A binder for this site has to cover greasy side chains that lie among charged ones. The target is an FMN-binding flavin reductase domain protein from the TACK group of archaea, and the patch in question mixes valine, leucine, isoleucine and tyrosine with acidic and basic residues. Burying the nonpolar groups is favorable, but burying a charge without a partner is costly. Every structure and binding outcome here is a computed prediction, and none has been measured.

The target sequence: MRKLPISFFHLLSYPKNSILVTSEDREGRANAMAAAWHTPLSVNPPSYGVAISPKRATYKLIVESGRFGINFLPFELLDSLHTCGRTSFNELGEEKIRRAGINPIRGEFGAYILQEAYVSFECSLEDIVKVGDHDLFIGEVRSLYLRGELRGNIIDVERVKPILYMGEDHYVTVDSRSLRRGRILQGIH

The starting binder, a 126-residue nanobody: QVQLQESGGGLVMTGGSLRLSCAVSGRTRGLFIIAWFRQAPGKEREFVSGMAWIVETTYSADSVKDRFTISRDKTKNTVYLQMNSLKPEDTAVYYCAAGRKAGLEYLSILGAYDYWGQGTQVTVSS

Co-folded model of the target and the binder:
């Protein structure tokens, strides 16, 4: 066992699911930002968190619109997601989405979601918690969309492969043959 | 809990200027919008100028957009309304209000505001 510098902590926490956070400007033009730092926060009320830097265009867009989308893309669209993570809406405007080859549509709550996502949900912005160089955006989930079929109540990874971020522009996915159900271990007498 | 205290009202001549202040105190976490409203005698309270609190994007009613400017001093936790080229029609009690609803669409909506100041009188004489 050896000690590493604290600055490595976030890199060694990967893999993590990488998603697109969708938002809009005042003219209704769509943006999508890649994010690996996100999580469910509560079941009741249904809440989702995303860490967002004030330096990102998405920060202001979500505060101004009061809403955002969360979009899980299949691994085949890795380069679309990566392009969104490496380009800025402040520089490209609507060209960012066109360059990435993704198609925003309006959900029932009125936020943008992506046609290419296998799971999307719309969030209303409920709170922002200051942390450090990123702030935690807390949204209430207002809608939930699935494209495709579930395996029971979970995503069917035989049919759709997630985008898992490793850090330093590297991504992996899953082998569906590794899917198994956890079992409670029995004690030794 | 948020407390709002307006100041800076008074009597001013037509064409003059006045700056209103709103001191914001208490737990400001979760505030998304802040605005000035006004109410003239016999009229309903109306939106004047507002701000998305965190990012300081502003919006003003058409009747005042060329004359009034909302701003914020983060170090003092104070919001200002700079009123220029004042007219008798601007005579009213001016209220500072803050709300927890996120989105610019809520800036002009009276019911979106959870906290209100006591108001400050502005009187514009001919």
């Amino acid at each position: 066992m050896r000690k590493l510098p604290i600055s490595f902590f976030h890199l060694l926490s990967y893999p993590k699911n990488s998603i697109l956070v969708t938002s809009e400007d005042r003219e209704g033009r769509a943006n999508a930002m890649a994010a690996a730092w996100h999580t469910p926060l509560s079941v009741n009320p249904p809440s989702y968190g995303v860490a967002i830097s004030p330096k990102r265009a998405t920060y202001k867009l979500i505060v101004e619109s009061g809403r955002f989308g969360i979009n899980f893309l299949p691994f085949e669209l890795l380069d679309s997601l990566h392009t969104c993570g490496r380009t800025s809406f402040n520089e490209l405007g609507e060209e960012k989405i066109r360059r990435a080859g993704i198609n925003p549509i309006r959900g029932e709550f009125g936020a943008y979601i992506l046609q290419e996502a296998y799971v999307s949900f719309e969030c209303s912005l409920e709170d922002i918690v200051k942390v450090g160089d990123h702030d935690l955006f807390i949204g209430e989930v207002r809608s939930l969309y699935l494209r495709g079929e579930l395996r029971g109540n979970i995503i069917d990874v035989e049919r759709v492969k997630p985008i898992l971020y490793m850090g330093e522009d590297h991504y992996v996915t899953v082998d569906s043959r590794s899917l198994r159900r956890g079992r409670i271990l029995q004690g030794i007498h | 809990q948020v407390q709002l205290q307006e100041s800076g009202g008074g009597l001013v001549m037509t064409g003059g200027s006045l700056r209103l202040s709103c001191a914001v105190s208490g737990r400001t976490r979760g505030l998304f919008i802040i605005a000035w409203f006004r109410q003239a005698p016999g009229k309903e309270r109306e939106f004047v100028s507002g701000m998305a609190w965190i990012v300081e994007t502003t919006y003003s009613a058409d009747s005042v957009k060329d004359r009034f400017t909302i701003s914020r001093d983060k170090t003092k936790n104070t919001v200002y309304l700079q009123m220029n080229s004042l007219k008798p029609e601007d005579t009213a009690v001016y209220y500072c209000a803050a709300g927890r609803k996120a989105g610019l669409e809520y800036l002009s909506i009276l019911g979106a505001y959870d906290y209100w100041g006591q108001g400050t009188q502005v009187t514009v004489s001919s």

Residues are numbered sequentially along each chain, rather than by an antibody scheme. On the target, Y59, K60, V63, E64 and S65 are helical, R67, L125 through I128 and K130 lie in strands, and R26 and G66 sit in loops. The nanobody reaches the strand around D127 with CDR1, the helix with CDR2, and both with CDR3. Each round edits the baseline, meaning the best design so far.

## Round 1: T57N, L104R and E105Y

In CDR2, T57 hydrogen-bonds to target E64. In CDR3, L104 rests against target R26 and E64, sharing a backbone hydrogen bond with the latter, while E105 forms a salt bridge with target R67.

The variant shows sharply reduced predicted binding, and the baseline stays. It cannot be placed reliably on the target. Losing a salt bridge and bringing an arginine near R26 could both hurt, but their effects can't be separated.

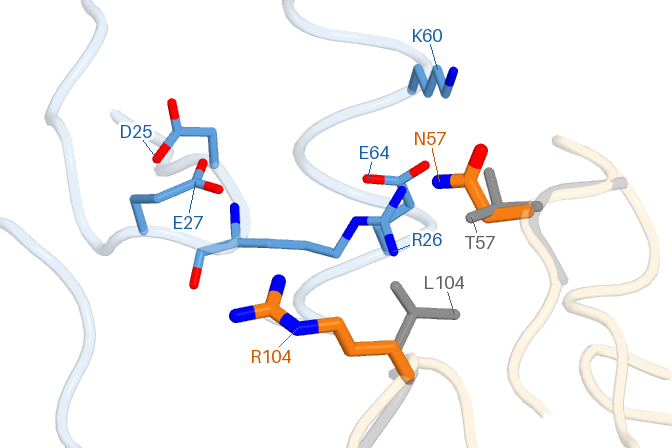
L104R and T57N laid onto the earlier pose near target R26, K60 and E64, with old side chains gray, new ones orange and target residues blue. Throughout, dashed lines are the polar contacts of just the one model drawn; the description keeps to bonds found in a majority of the models.

## Round 2: L104F

This time L104, the binder's contact with target R26 and E64, changes alone.

According to the prediction, the variant binds far worse than the baseline, and the edit is dropped. F104 touches the same residues and keeps the backbone hydrogen bond, so the contacts don't explain the loss.

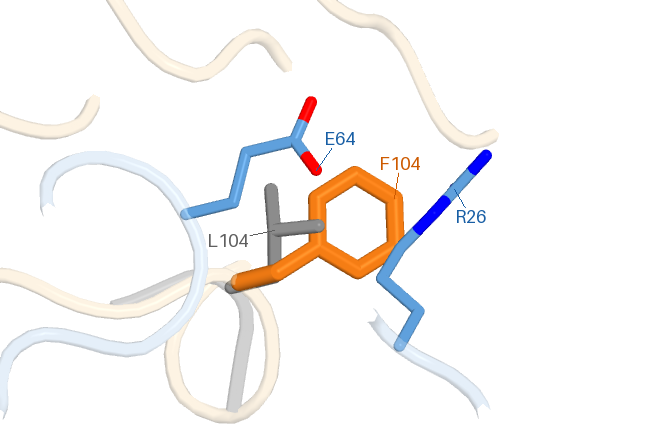
L104F beside target R26 and E64.

## Round 3: V55R

V55, in CDR2, nestles against Y59, K60 and V63 of the target helix.

With arginine here, the modelled association is much weaker, and valine stays. No dependable pose emerges. A long, positively charged side chain probably suits neither the nonpolar surface nor the neighboring lysine.

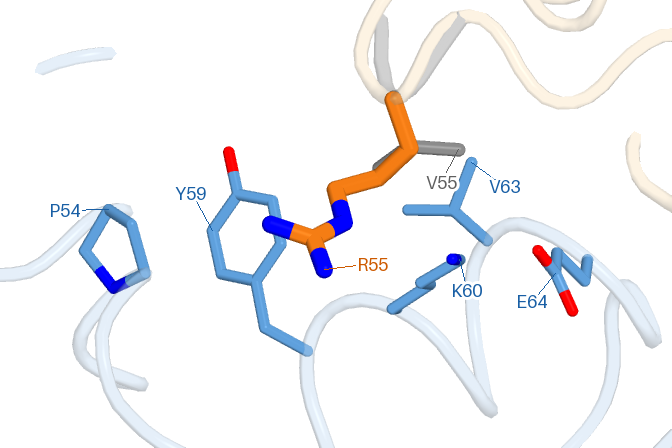
V55R laid onto the earlier pose near target Y59, K60 and V63.

## Round 4: I54F

Next door in CDR2, I54 leans on target Y59.

The variant brings a gain in predicted affinity and becomes the baseline. F54 trades Y59 for target V63 and I128. The larger ring likely reaches nonpolar surface on the strand that isoleucine misses.

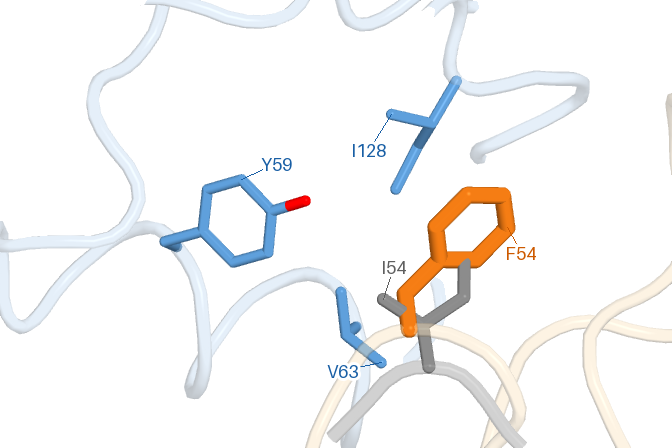
I54F among target Y59, V63 and I128.

## Round 5: F32L

F32, in CDR1, lies along the target strand from L125 to I128, including the acidic E126 and D127.

Relative to the baseline, predicted binding improves, and the edit is carried forward. L32 touches only L125. Elsewhere, binder A102 gains contact with target G66, and binder F54 loses V63. Leucine may keep the useful hydrophobic contact without crowding the acids, letting the loops settle differently.

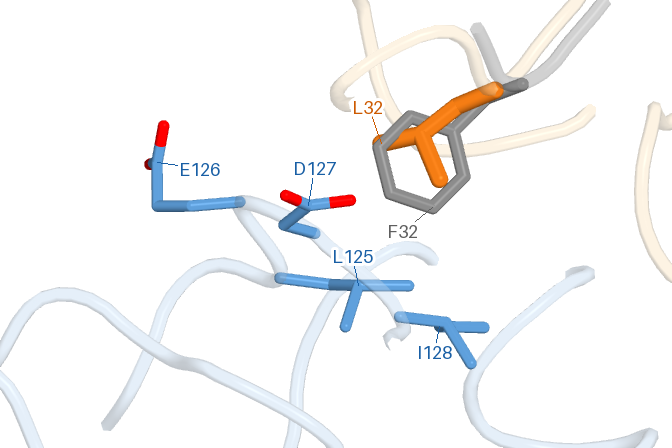
F32L along target L125, E126, D127 and I128.

## Round 6: L32R, V55M and G103Y

Binder L32 meets target L125, and V55 meets Y59, K60 and V63. G103, in CDR3, only grazes the target from V63 to G66.

Predicted binding falls far behind the baseline, and none of these edits is kept. The variant has no trustworthy pose. A charge beside L125 or a ring in place of glycine could be disruptive, though neither is tested alone.

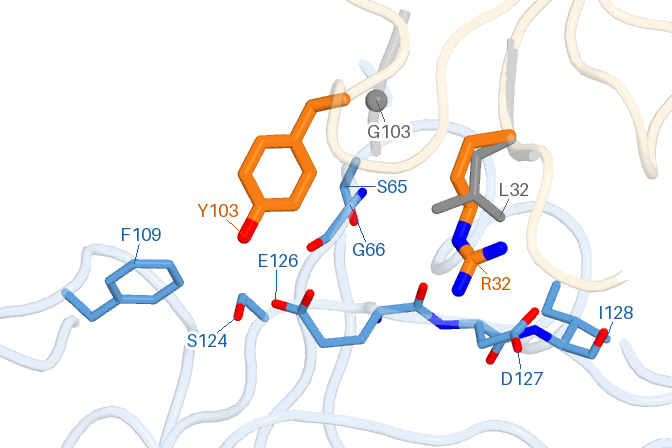
G103Y and L32R laid onto the earlier pose near target S65, G66, E126 and D127.

## Round 7: G30D, G103V and L104I

The backbone of G30, in CDR1, hydrogen-bonds to target D127. Binder G103 skims the end of the target helix, and L104 contacts R26 and E64.

The variant shows greatly reduced computed binding and is set aside. Its placement is too uncertain to read contacts from. Aspartate might repel D127, and the two beta-branched residues might strain CDR3.

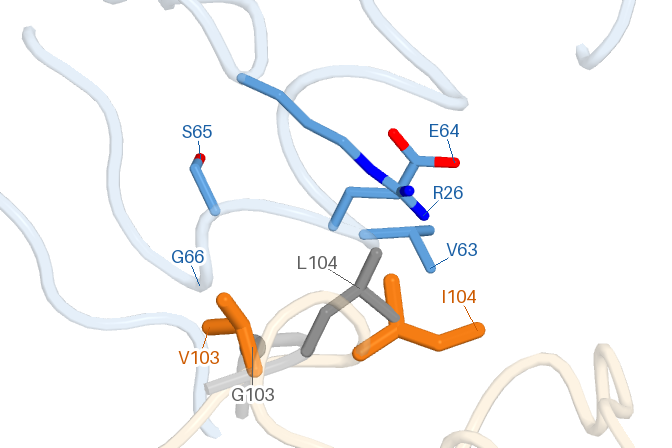
L104I and G103V near target R26, V63, E64, S65 and G66.

## Round 8: T28K, A52F and L104F

T28, in CDR1, has no steady contact with the target, and A52, in CDR2, just brushes V63. L104 still sits against target R26 and E64.

The prediction has this variant binding better than the baseline, so all three edits go forward. K28 makes no steady contact either, while F52 now covers target V63 and E64. F104 keeps R26 and the backbone bond to E64.

Filling the space beside V63 is a plausible reason, but no edit can claim the gain alone. L104F was very costly in round 2, so its effect may depend on its surroundings or be outweighed here.

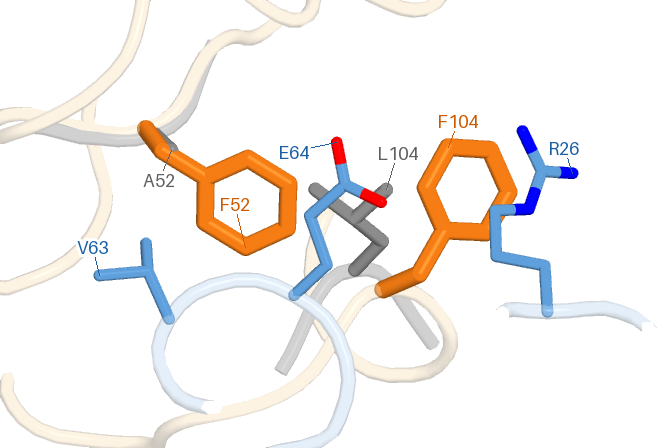
L104F and A52F against target R26, V63 and E64.

## Round 9: F52L

The newly added F52 rests on target V63 and E64.

With leucine in its place, the modelled interaction is about as strong, and the baseline keeps F52. L52 makes the same contacts, and binder F54 regains V63. The position seems to accept hydrophobic bulk with or without a ring.

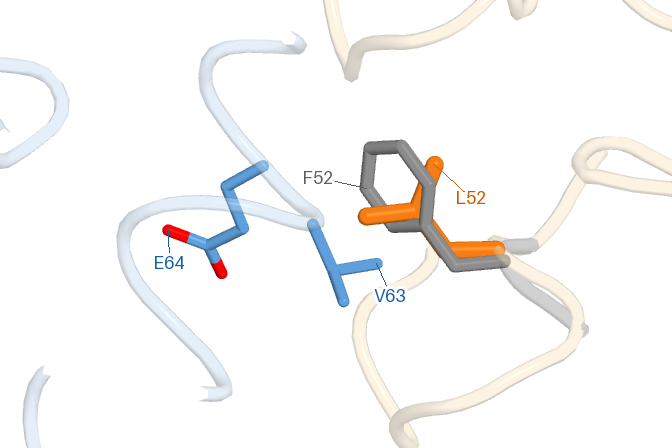
F52L beside target V63 and E64.

## Round 10: F104N

Binder F104 lies against target R26 and holds the backbone hydrogen bond to E64.

The result is a large loss in predicted affinity, and F104 stays. The pose shifts, with N104 touching target F109 and making a backbone hydrogen bond with R67. Binder G30, F54 and Y106 find new contacts, but R29 loses its salt bridge to target D127, and A102 leaves G66 and L125. A small polar side chain may be unable to hold CDR3 in its original place.

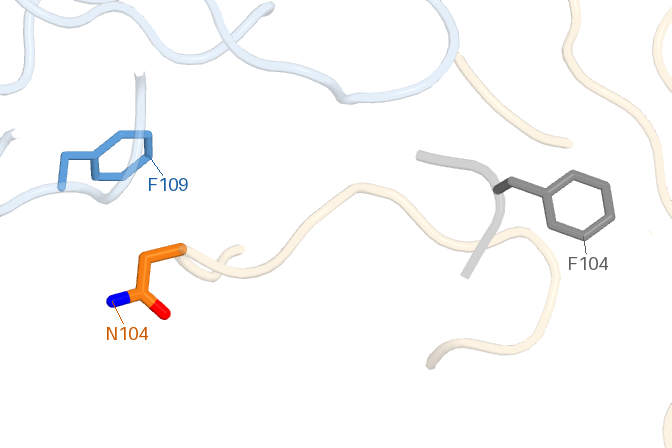
F104N near target F109, with the old binder laid onto the new pose.

## Round 11: G103K

Binder G103 makes only glancing contact with target V63 through G66.

Predicted binding deteriorates relative to the baseline, which keeps glycine. K103 still only skims the helix. Binder F54 picks up target Y59, but A102 loses G66 and L125, suggesting that a side chain at 103 pushes its neighbor out of place.

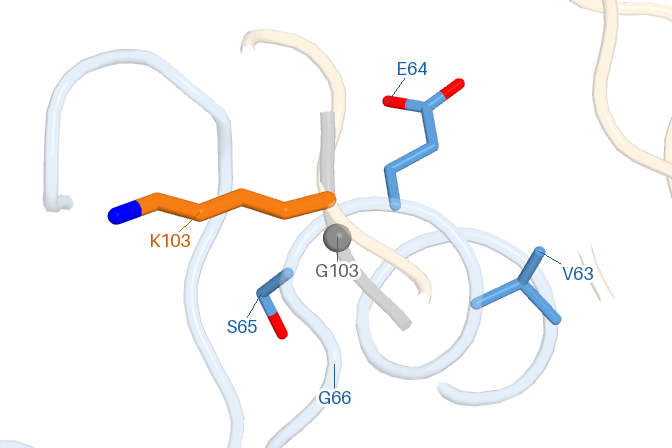
G103K near target V63, E64, S65 and G66.

## Round 12: G30P, F52L and F104N

Binder G30 bonds through its backbone to target D127, F52 covers V63 and E64, and F104 contacts R26 and the E64 backbone.

Computed binding trails the baseline badly, and the edits are discarded. No reliable pose is found. F52L alone was neutral and F104N alone very costly, so the asparagine may be enough to explain this. Proline also lacks the backbone NH that could donate a hydrogen bond to D127.

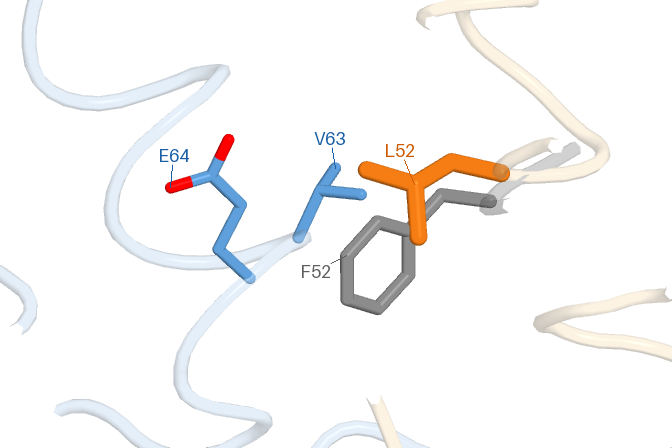
F52L near target V63 and E64.

## Round 13: A102F

A102, in CDR3, tucks against target G66 and L125.

The variant shows much reduced predicted binding, and alanine stays. F102 gives up G66 and spreads over target L125, E126 and D127, while binder L32 loses L125. The ring appears too large for the spot, displacing an existing contact.

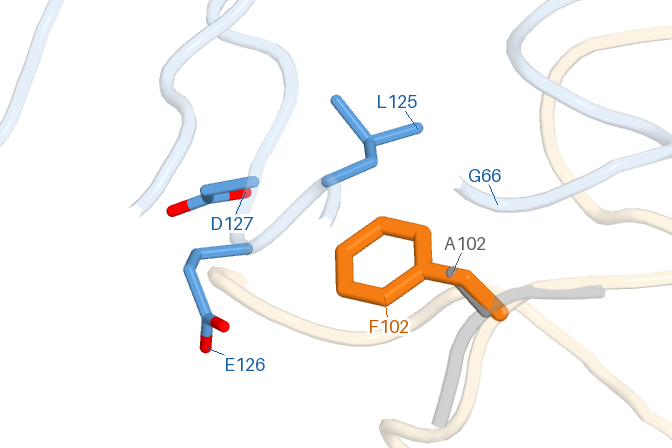
A102F among target G66, L125, E126 and D127.

## Round 14: R29T, L31Y and F54Y

In CDR1, R29 forms a salt bridge with target D127, and L31 has no steady partner. Binder F54 by now rests on target I128 and K130.

By the prediction, this variant binds worse than the baseline, and it is not kept. T29 only brushes D127 and I128, and Y31 finds no steady contact. Y54 keeps the old contacts, adds Y59 and hydrogen-bonds to the I128 backbone. The lost salt bridge may outweigh those additions, but tyrosine's own effect is unknown.

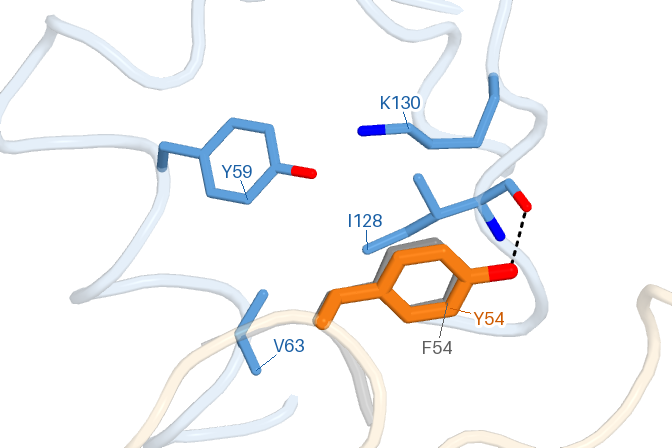
F54Y among target Y59, V63, I128 and K130.

## Round 15: G30E, F54L and F104I

Binder G30 hydrogen-bonds to target D127, F54 lies on I128 and K130, and F104 meets R26 and the E64 backbone.

The modelled association is far weaker, so the baseline stands. E30 loses the hydrogen bond, L54 retains only I128, and I104 keeps the old contacts. Binder G103 gains a backbone bond to target V63, but L32 loses L125, A102 loses G66, and binder K74 comes close to the like-charged target K130. Any of these setbacks could contribute.

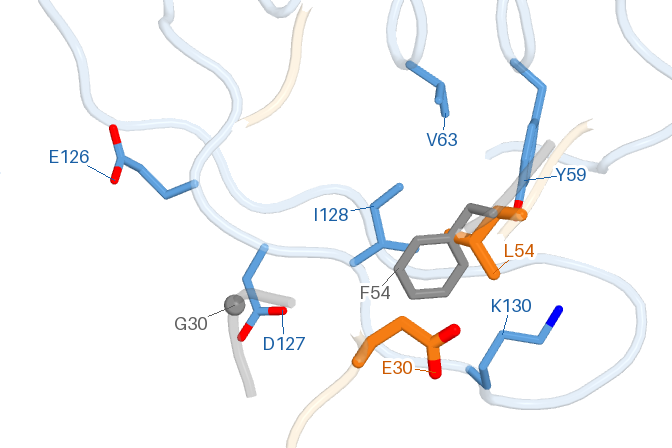
F54L and G30E near target D127, I128 and K130.

## Round 16: F54V

Binder F54, the contact with target I128 and K130, changes alone.

Predicted affinity drops, and phenylalanine stays. V54 touches target Y59 and V63 instead, and binder V55 loses K60. Like the original isoleucine, valine seems too short to reach the strand.

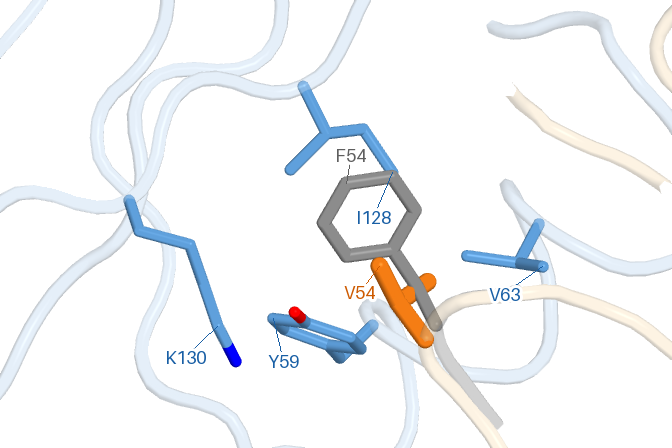
F54V among target Y59, V63, I128 and K130.

## Round 17: A102H

The methyl group of binder A102 sits by target G66 and L125.

Against the baseline, computed binding deteriorates steeply, and the edit is dropped. H102 touches L125 and E126 and hydrogen-bonds to the L125 backbone, but leaves G66. The new bond apparently cannot make up for fitting a ring here.

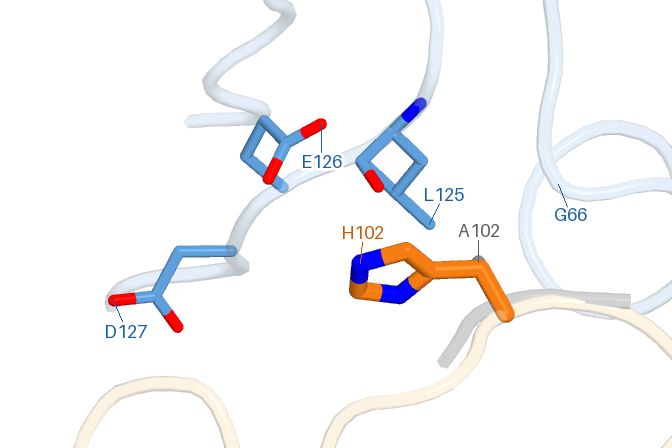
A102H among target G66, L125, E126 and D127.

## Round 18: A102I

Isoleucine now replaces the same alanine, next to target G66 and L125.

Predicted binding lags far behind the baseline, and A102 stays. I102 keeps both contacts, so these alone don't explain the loss. Together with phenylalanine and histidine, though, it suggests that there is little room beyond a methyl group.

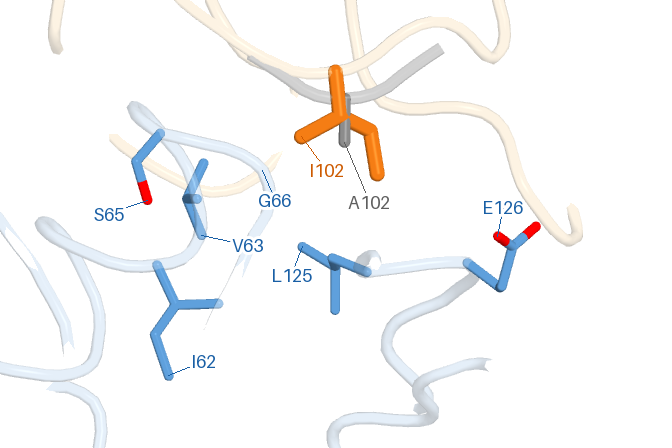
A102I near target G66, L125 and E126.

## The best design

The round 8 design is the best overall, carrying T28K, F32L, A52F, I54F and L104F. It is predicted to bind far better than the starting nanobody, with a confidently modelled interface.

Its sequence: QVQLQESGGGLVMTGGSLRLSCAVSGRKRGLLIIAWFRQAPGKEREFVSGMFWFVETTYSADSVKDRFTISRDKTKNTVYLQMNSLKPEDTAVYYCAAGRKAGFEYLSILGAYDYWGQGTQVTVSS

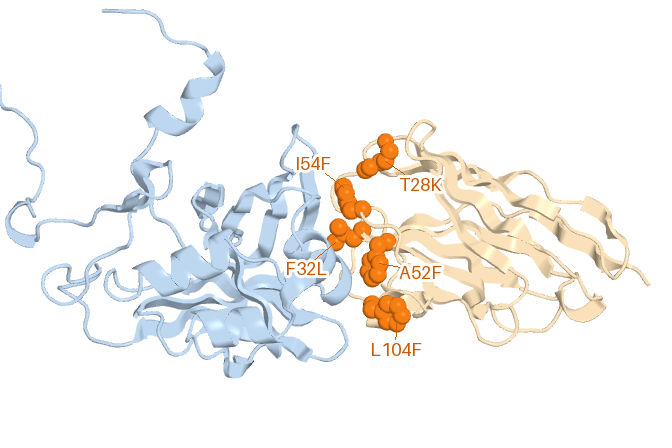
The final complex, with the target pale blue, the binder pale orange and side chains that differ from the start as orange spheres.

## What this target wants

The predictions favor hydrophobic side chains sized to each spot. In CDR2, that means phenylalanine at 54 to reach target I128 and K130, phenylalanine or leucine at 52 over V63 and E64, and valine at 55 against the helix. In CDR1, leucine at 32 suits target L125 better than phenylalanine does.

In CDR3, they favor alanine at 102, by target G66 and L125, and glycine at 103. Position 104 appears to need a sizable nonpolar residue against R26, with its backbone bonded to E64, although phenylalanine is not shown to beat leucine by itself.

The best design also keeps polar links from R29 and the G30 backbone to target D127, and from T57 to E64. These positions were only edited alongside others, so their individual worth is uncertain.

The predictions argue against bulk at 102, lysine at 103, arginine at 55, asparagine at 104 and short branched residues at 54. Extra contacts are no guarantee of better predicted binding, especially when they displace existing ones.